Scientist: The target is an HPF/RaiA family ribosome-associated protein from Actinomadura: MPGTVPEQFDIQVTTTADVTQDDVRRAHEIVTRVLAHAPRPVLHVSATLSVHHDPAVPRPNLVSLRVDLNGLPVNAHAAAASMQEAIGLAGTRLRARMESSVQRRDAFRKTPRHAGTADKAERRQLG
The starting design is a 93-residue minibinder: SNKVLTFNMSDGSTLTLTEEEVDNPKELLEILASLSDSQLEDVAKQLEERMKSILGRELINAVLDYKNDGLDYDEAVEFVAAAVPAIRRLFDQ

Predicted starting complex, target first:
């Protein structure tokens, strides 16, 4: 098989307008480097690179990374003033969460806040 | 303030958001996370149309990841906060 296993991730990259091919290549490179150290098989990888066109948005460059580590979802999101920064932040977060989630599930996910939030949200919907 | 954003759901329910709720990323995240997946899809479509961008859909995708334990709280709040200025412009329409 040409291309070796890391290049066979087949990273699905979705972009919006104003995302350059250099940004796509950079995202691919960073994700590939992070996942080269994955402690479990990588079953699926997707990246969404988007730029928001509202000038009021101070961090309009958004990156979302979604990875399936053999049934364990590991996701990262970043917003930044430049796409290069957003990609870098998302990659850093993906690496940290991958390491934490696989070892002991110490990467904290949503906690009991949902119960109080649901009551508050229901009241707001009615008001 | 007295302005609200209204989202009509396909199930017949409505969601209203006040300026205060939109300006509070933690509260906004909590409100959105309380919605069902179908209601979130309805909001995503309306945000995408009103904002003429996929930012609204990407916001809802982050909320869905948070609901499903796929994104931690601080990152979800950060994403919501990045979208707040764009959402606030909808009050001016």
């Amino acid at each position: 098989m040409p291309g070796t296993v890391p290049e066979q991730f087949d990273i699905q990259v979705t972009t919006t307008a104003d995302v350059t091919q250099d940004d796509v290549r950079r995202a691919h490179e960073i994700v590939t480097r992070v996942l080269a150290h994955a402690p479990r098989p990588v079953l699926h990888v997707s990246a969404t690179l988007s730029v928001h066109h509202d000038p009021a948005v101070p961090r309009p460059n958004l990156v979302s990374l979604r990875v399936d580590l053999n049934g364990l979802p590991v996701n990262a999101h970043a917003a930044a003033a430049s796409m290069q920064e957003a990609i870098g932040l998302a990659g850093t977060r993906l690496r940290a969460r991958m390491e934490s989630s696989v070892q002991r599930r110490d990467a904290f996910r949503k906690t009991p806040r949902h119960a109080g939030t649901a009551d508050k949200a229901e009241r707001r919907q009615l008001g | 303030s007295n302005k609200v954003l209204t989202f009509n759901m396909s199930d017949g329910s409505t969601l209203t958001l006040t300026e205060e709720e939109v300006d509070n990323p933690k509260e906004l995240l909590e409100i959105l996370a309380s919605l069902s997946d179908s209601q979130l899809e309805d909001v995503a479509k309306q945000l995408e149309e009103r904002m003429k961008s996929i930012l609204g859909r990407e916001l809802i995708n982050a909320v869905l990841d948070y609901k499903n334990d796929g994104l931690d709280y601080d990152e979800a709040v950060e994403f919501v906060a990045a979208a707040v200025p764009a959402i606030r412009r909808l009050f001016d329409q």
What is the site like?

Colleague: It is a sheet face on the target, including Thr48, Ser50, Leu62 and His77, bordered by Arg59, Arg66, Arg93 and Arg97. All structures and binding outcomes here are computed, not measured.

Scientist: Evaluate p.Glu58Asp, in the binder's fourth helix: better, worse or equivalent?

Colleague: The start has no reliable pose to show what Glu58 touches, and this candidate is predicted to be worse. Aspartate keeps the charge on a shorter side chain and gives no reliable pose either, so contacts cannot explain the drop. The start remains the running best.

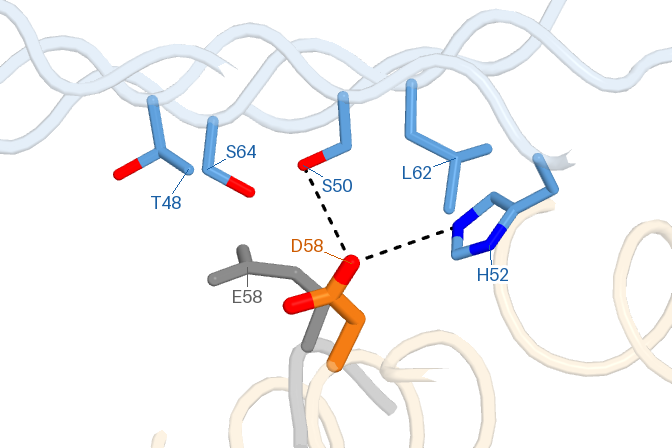
The p.Glu58Asp substitution, old side chain gray and new orange, with target Thr48, Ser50 and Leu62 in blue. Throughout, dashed lines are the polar contacts of just the one model drawn; the discussion ignores those that don't recur across predictions.

Scientist: Does p.Glu58Met, at the same position, make a better binder?

Colleague: Yes, a far better one in the prediction, and it becomes the running best. Met58 lies against target Thr48, Ser50, Leu62 and Val63. A flexible nonpolar chain probably suits this uncharged patch, where burying an acid would be costly.

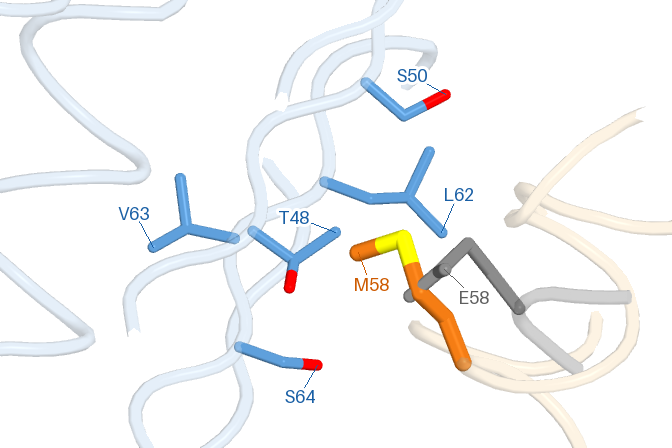
The p.Glu58Met substitution with target Thr48, Ser50, Leu62 and Val63.

Scientist: Binder Asp65, in the same helix, touches and hydrogen-bonds to target His77. After p.Asp65Glu, does predicted binding go down?

Colleague: Yes, sharply. Glu65 keeps those contacts, and adds a hydrogen bond to target Asn75 and a salt bridge to Arg66. The contacts don't explain the loss.

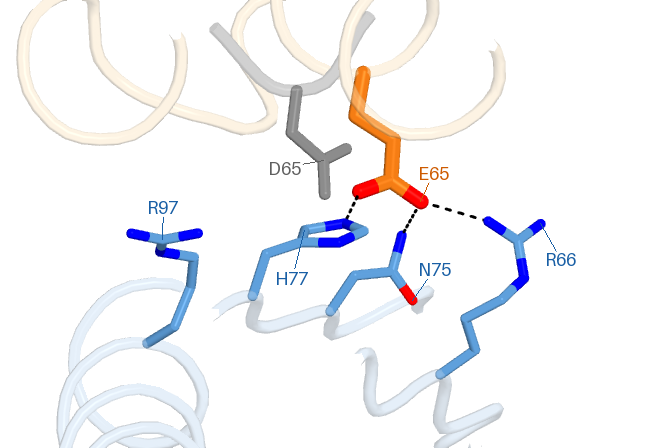
The p.Asp65Glu substitution with target Arg66, Asn75 and His77.

Scientist: Pro85, in the binder's fifth helix, rests on target His52 and Asp54. How does p.Pro85Asn rate?

Colleague: About equivalent in the prediction, so proline stays. Asn85 touches both and hydrogen-bonds to Asp54, while binder Asp65 gains a salt bridge to target Arg66. These polar gains may only repay the cost of displacing water.

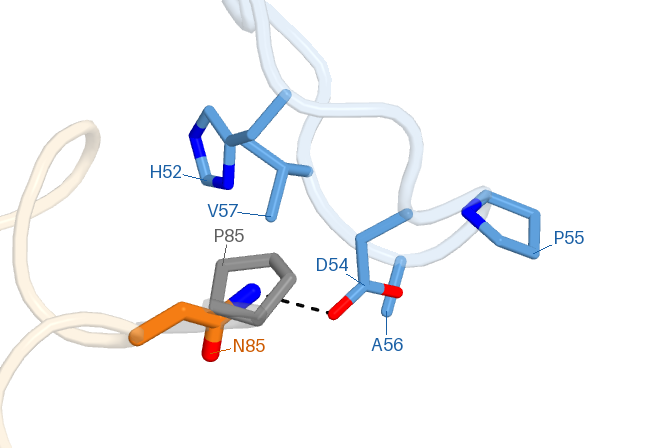
The p.Pro85Asn substitution with target His52, Asp54 and Val57.

Scientist: Binder Phe79, also in helix five, sits against target Leu62, His77 and Ala78. Does p.Phe79Glu improve the binder?

Colleague: No, it is predicted to be far worse. The candidate cannot be placed reliably on the target, probably because a charge replaces a ring that covers a largely nonpolar patch.

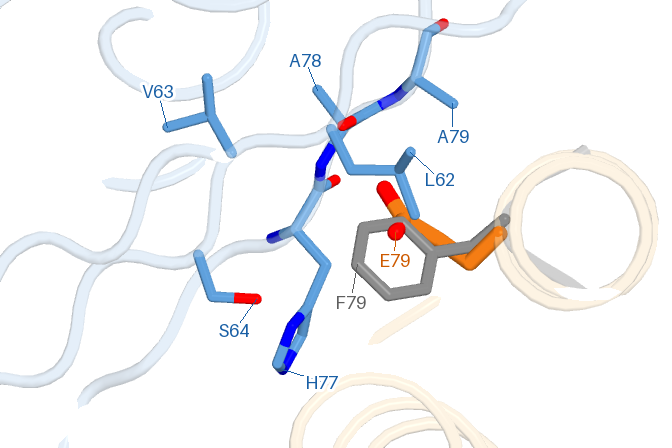
The p.Phe79Glu variant overlaid on the earlier pose, with target Leu62, His77 and Ala78.

Scientist: With p.Phe79Tyr at that patch, does predicted binding fall, rise or stay level?

Colleague: It falls a long way. Tyr79 keeps the same neighbours and hydrogen-bonds to the backbone of target Val63, but the pose shifts, and binder Ile54 meets target Thr15. Accommodating the hydroxyl may disturb the wider fit.

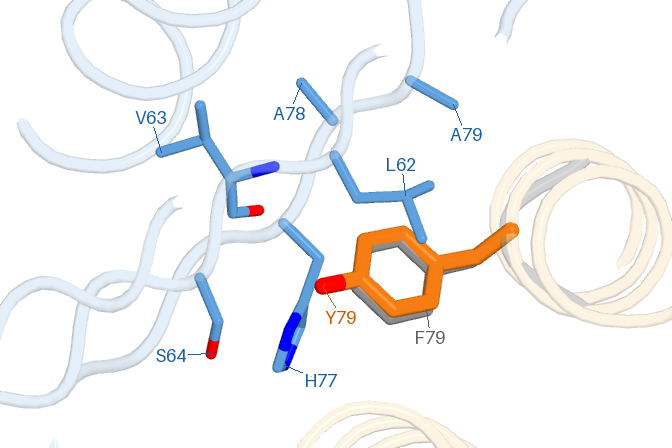
The p.Phe79Tyr substitution with target Leu62, Val63 and His77.

Scientist: Binder Met58 covers target Thr48, Ser50, Leu62 and Val63. Evaluate p.Met58Thr.

Colleague: A worse binder, by prediction. Thr58 only grazes target Thr48, Ser50 and Ser64. Binder Ile54 and Leu55 gain packing, while binder Glu75 and Ala82 lose some. Threonine seems too short to fill methionine's space.

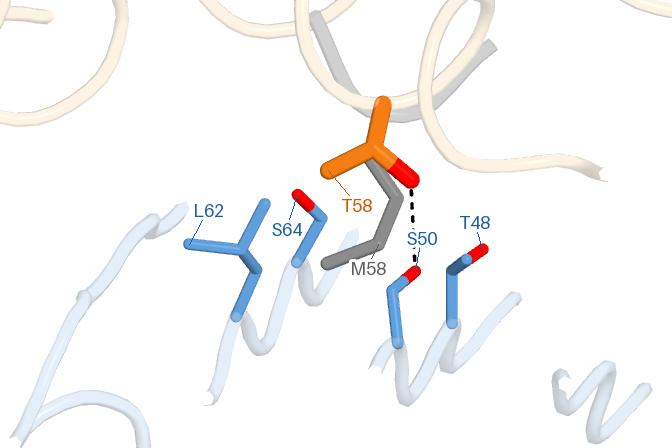
The p.Met58Thr substitution with target Thr48, Ser50 and Ser64.

Scientist: Asp72, in a binder loop, has no consistent target contact. Does p.Asp72Pro make a better binder?

Colleague: Yes, it is predicted to, and it joins Met58 in the running best. Pro72 leans on target Arg97. Binder Asp65 gains a salt bridge to target Arg66, though it loses its packing against His77. Proline may help both by adding contact and by stiffening the loop.

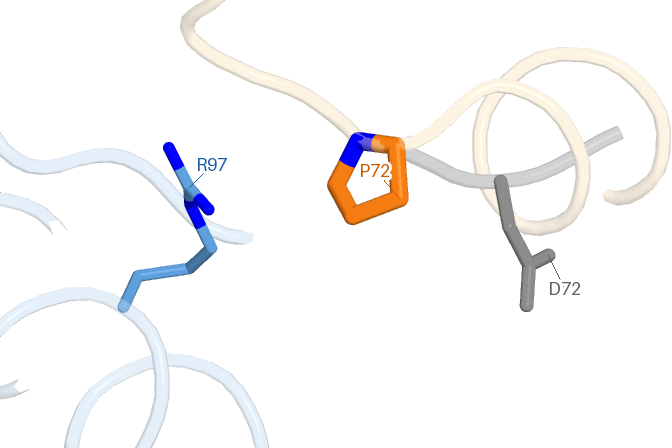
The p.Asp72Pro substitution with target Arg97.

Scientist: Back at binder Phe79, on target Leu62, His77 and Ala78, does p.Phe79Ile lower predicted binding?

Colleague: Yes, greatly. Ile79 keeps His77 and Ala78 but misses Leu62. Binder Gly70 and Pro72 lose their contacts with target Arg97, although binder Ile54 reaches target Thr14 and Thr15. Being nonpolar is apparently insufficient without the ring's reach and flat shape.

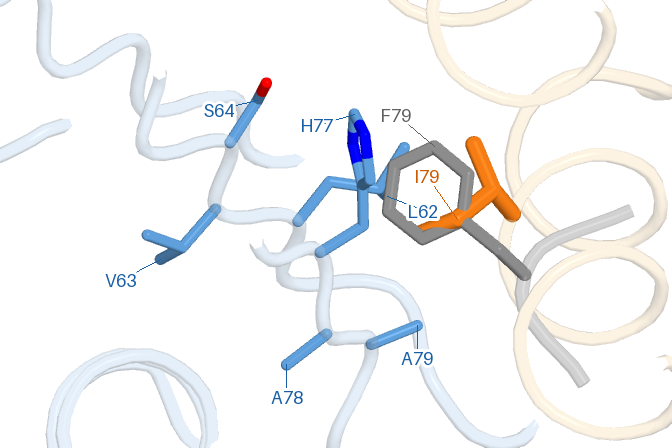
The p.Phe79Ile substitution with target Leu62, His77 and Ala78.

Scientist: Leu55, in the binder's fourth helix, touches target His52 and Leu62. Is p.Leu55Glu better, worse or equivalent?

Colleague: Better in the prediction, so the running best takes it on. Glu55 contacts target Ser50 and hydrogen-bonds to it. Binder Asp69 now meets target Pro73, while binder Gly70 loses its backbone hydrogen bond to target Arg97. The serine hydroxyl probably rewards an acceptor, which leucine cannot supply.

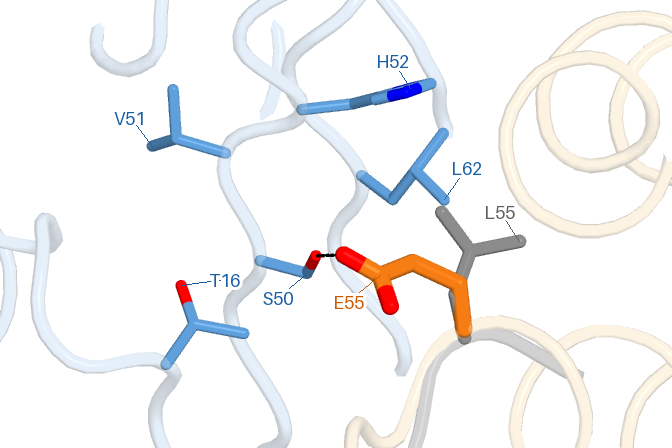
The p.Leu55Glu substitution with target Ser50, His52 and Leu62.

Scientist: With binder Glu55 bonded to target Ser50, does p.Glu55Lys improve things?

Colleague: No, the candidate is predicted to be worse. Lys55 leaves Ser50 to touch target Thr16 and hydrogen-bond to the backbone of Val51, and binder Asp69 loses target Pro73. The new bond seems a poor exchange for the one to serine.

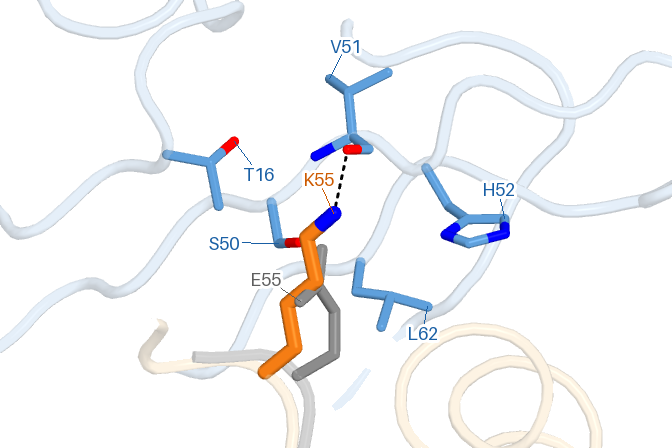
The p.Glu55Lys substitution with target Thr16, Ser50 and Val51.

Scientist: Binder Glu78, in helix five, lies against target Arg59 and forms salt bridges with it and Arg93. After p.Glu78Trp, which way does predicted binding go?

Colleague: Steeply down. Trp78 rests on target Val57, Pro58 and Arg59, and the binder shifts. New salt bridges form elsewhere, but binder Glu55 loses target Ser50 and binder Met58 loses target Val63. The bulky, uncharged ring probably pulls the interface out of register.

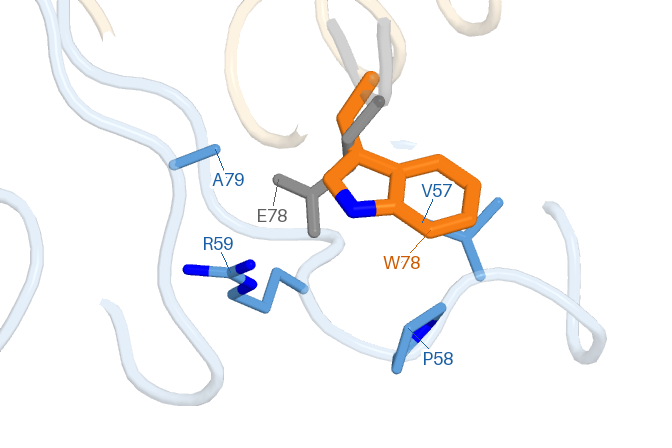
The p.Glu78Trp substitution with target Val57, Pro58 and Arg59.

Scientist: Binder Arg89, further along that helix, has no stable target partner. Evaluate p.Arg89Gln.

Colleague: Predicted to be about equivalent, so it isn't carried forward. Gln89 just brushes target His52, which suggests a position too peripheral to matter much.

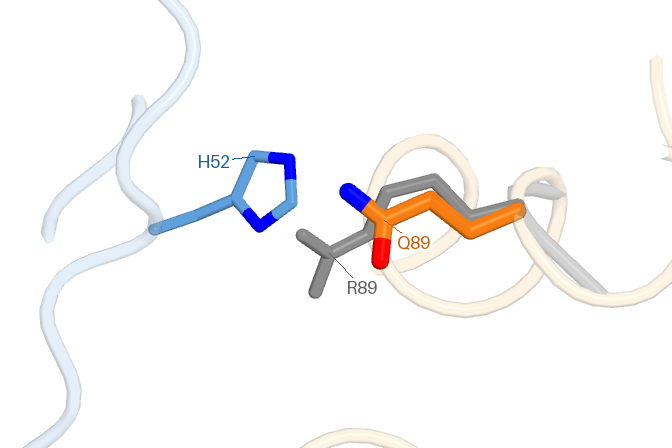
The p.Arg89Gln substitution with target His52.

Scientist: Does p.Met58Phe make a better binder, where methionine covers target Thr48, Ser50, Leu62 and Val63?

Colleague: No, a far worse one, by prediction. Phe58 trades Val63 for target Leu49 and Ser64, the pose moves, and binder Glu55 no longer packs against target Ser50. A rigid ring probably cannot follow this surface as methionine does.

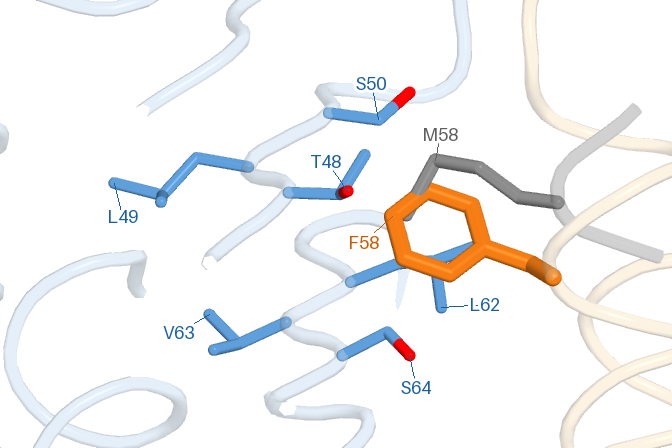
The p.Met58Phe substitution with target Thr48, Leu49, Ser50 and Leu62.

Scientist: The binder's loop residue Leu71 touches target His77. Does predicted binding drop after p.Leu71Lys?

Colleague: Yes, it drops. Lys71 lies against target Arg97 instead, and binder Asp69 loses target Pro73. Uncovering the histidine and bringing positive charge toward an arginine may both contribute.

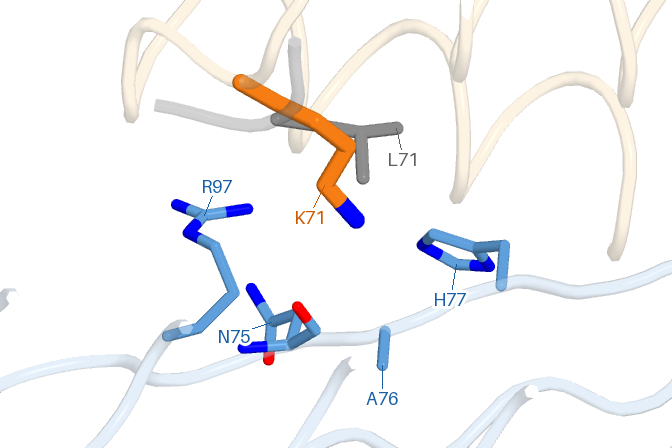
The p.Leu71Lys substitution with target His77 and Arg97.

Scientist: Binder Glu78 pairs with target Arg59 and Arg93. Is p.Glu78Asp better, worse or equivalent?

Colleague: Roughly equivalent as modelled, and glutamate stays. Asp78 loses Arg93 but holds Arg59 through a salt bridge and a backbone hydrogen bond. An acid near Arg59 seems to matter more than its length.

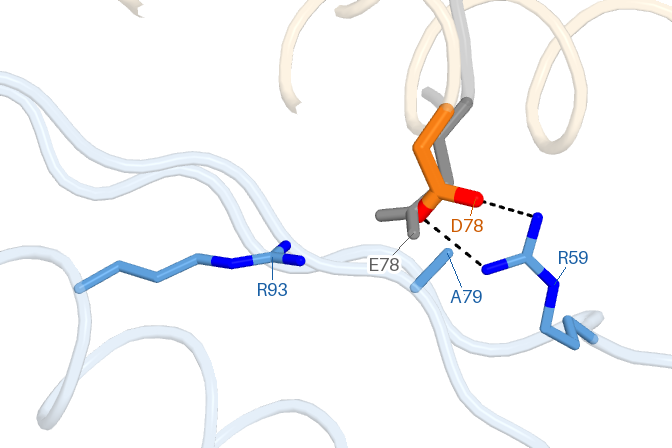
The p.Glu78Asp substitution with target Arg59 and Arg93.

Scientist: Binder Glu75, in helix five, rests on target Arg93 and forms salt bridges with it and Arg97. Does p.Glu75Arg improve the binder?

Colleague: No, it is predicted to be worse. Arg75 still touches Arg93, but the bridges give way to neighbouring positive charges. That probably outweighs the new backbone hydrogen bonds from binder Asp69 and Gly70 to target Arg97.

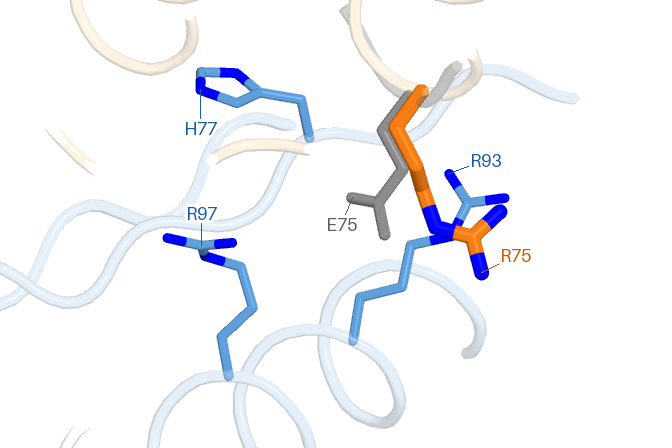
The p.Glu75Arg substitution with target Arg93 and Arg97.

Scientist: Binder Asp65 now has a salt bridge to target Arg66 and hydrogen bonds to Asn75 and His77. After p.Asp65Tyr, does predicted binding go down or up?

Colleague: Down, by a lot. Tyr65 lies against Asn75 and His77 with none of those bonds, and binder Asp69 loses target Pro73. Aromatic packing apparently cannot replace that compact polar network.

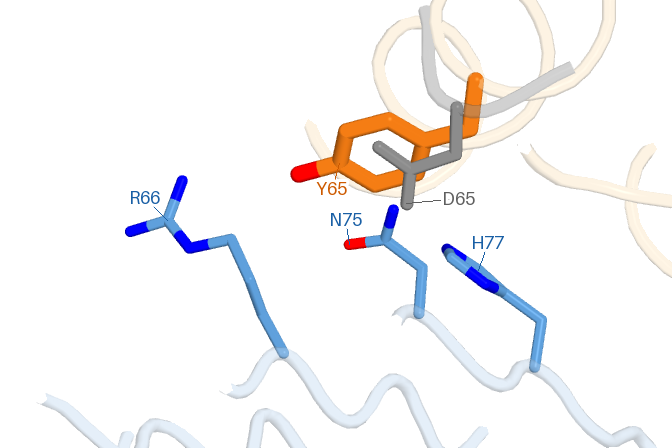
The p.Asp65Tyr substitution with target Arg66, Asn75 and His77.

Scientist: Which candidate is best overall?

Colleague: The one carrying p.Glu58Met, p.Asp72Pro and p.Leu55Glu. It has a confidently modelled interface and is predicted to bind far better than the start. Its sequence is: SNKVLTFNMSDGSTLTLTEEEVDNPKELLEILASLSDSQLEDVAKQLEERMKSIEGRMLINAVLDYKNDGLPYDEAVEFVAAAVPAIRRLFDQ

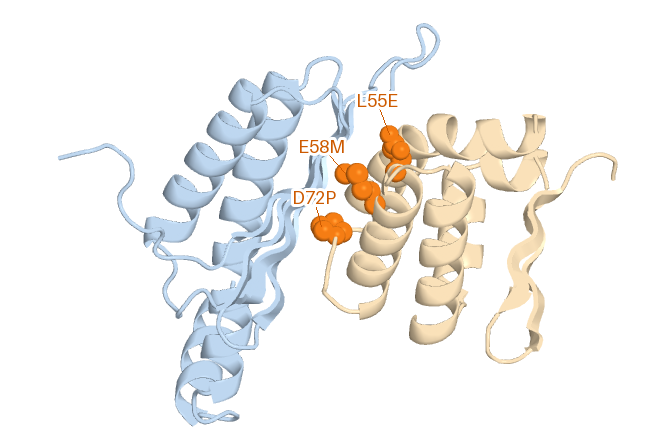
The final complex, target pale blue and binder pale orange, with side chains that differ from the start as orange spheres.

Scientist: What does this target want from a binder?

Colleague: The predictions favor two closely fitted nonpolar side chains on the sheet. Binder position 58 prefers methionine to an acid, threonine or phenylalanine. Position 79 prefers phenylalanine, and even tyrosine or isoleucine does far worse.

Around them, they favor binder acids: Glu55 for target Ser50, Asp65 for target Arg66, Asn75 and His77, Glu75 for target Arg93 and Arg97, and either acid at 78 for target Arg59. Length appears to matter at 65, where glutamate fares badly despite extra contacts. In the binder's loop, they favor Leu71 against target His77 and Pro72 against target Arg97, while positions 85 and 89 in helix five tolerate the substitutions tried.

They disfavor positive charge at binder positions 55, 71 and 75, and bulky rings at 58, 65 and 78.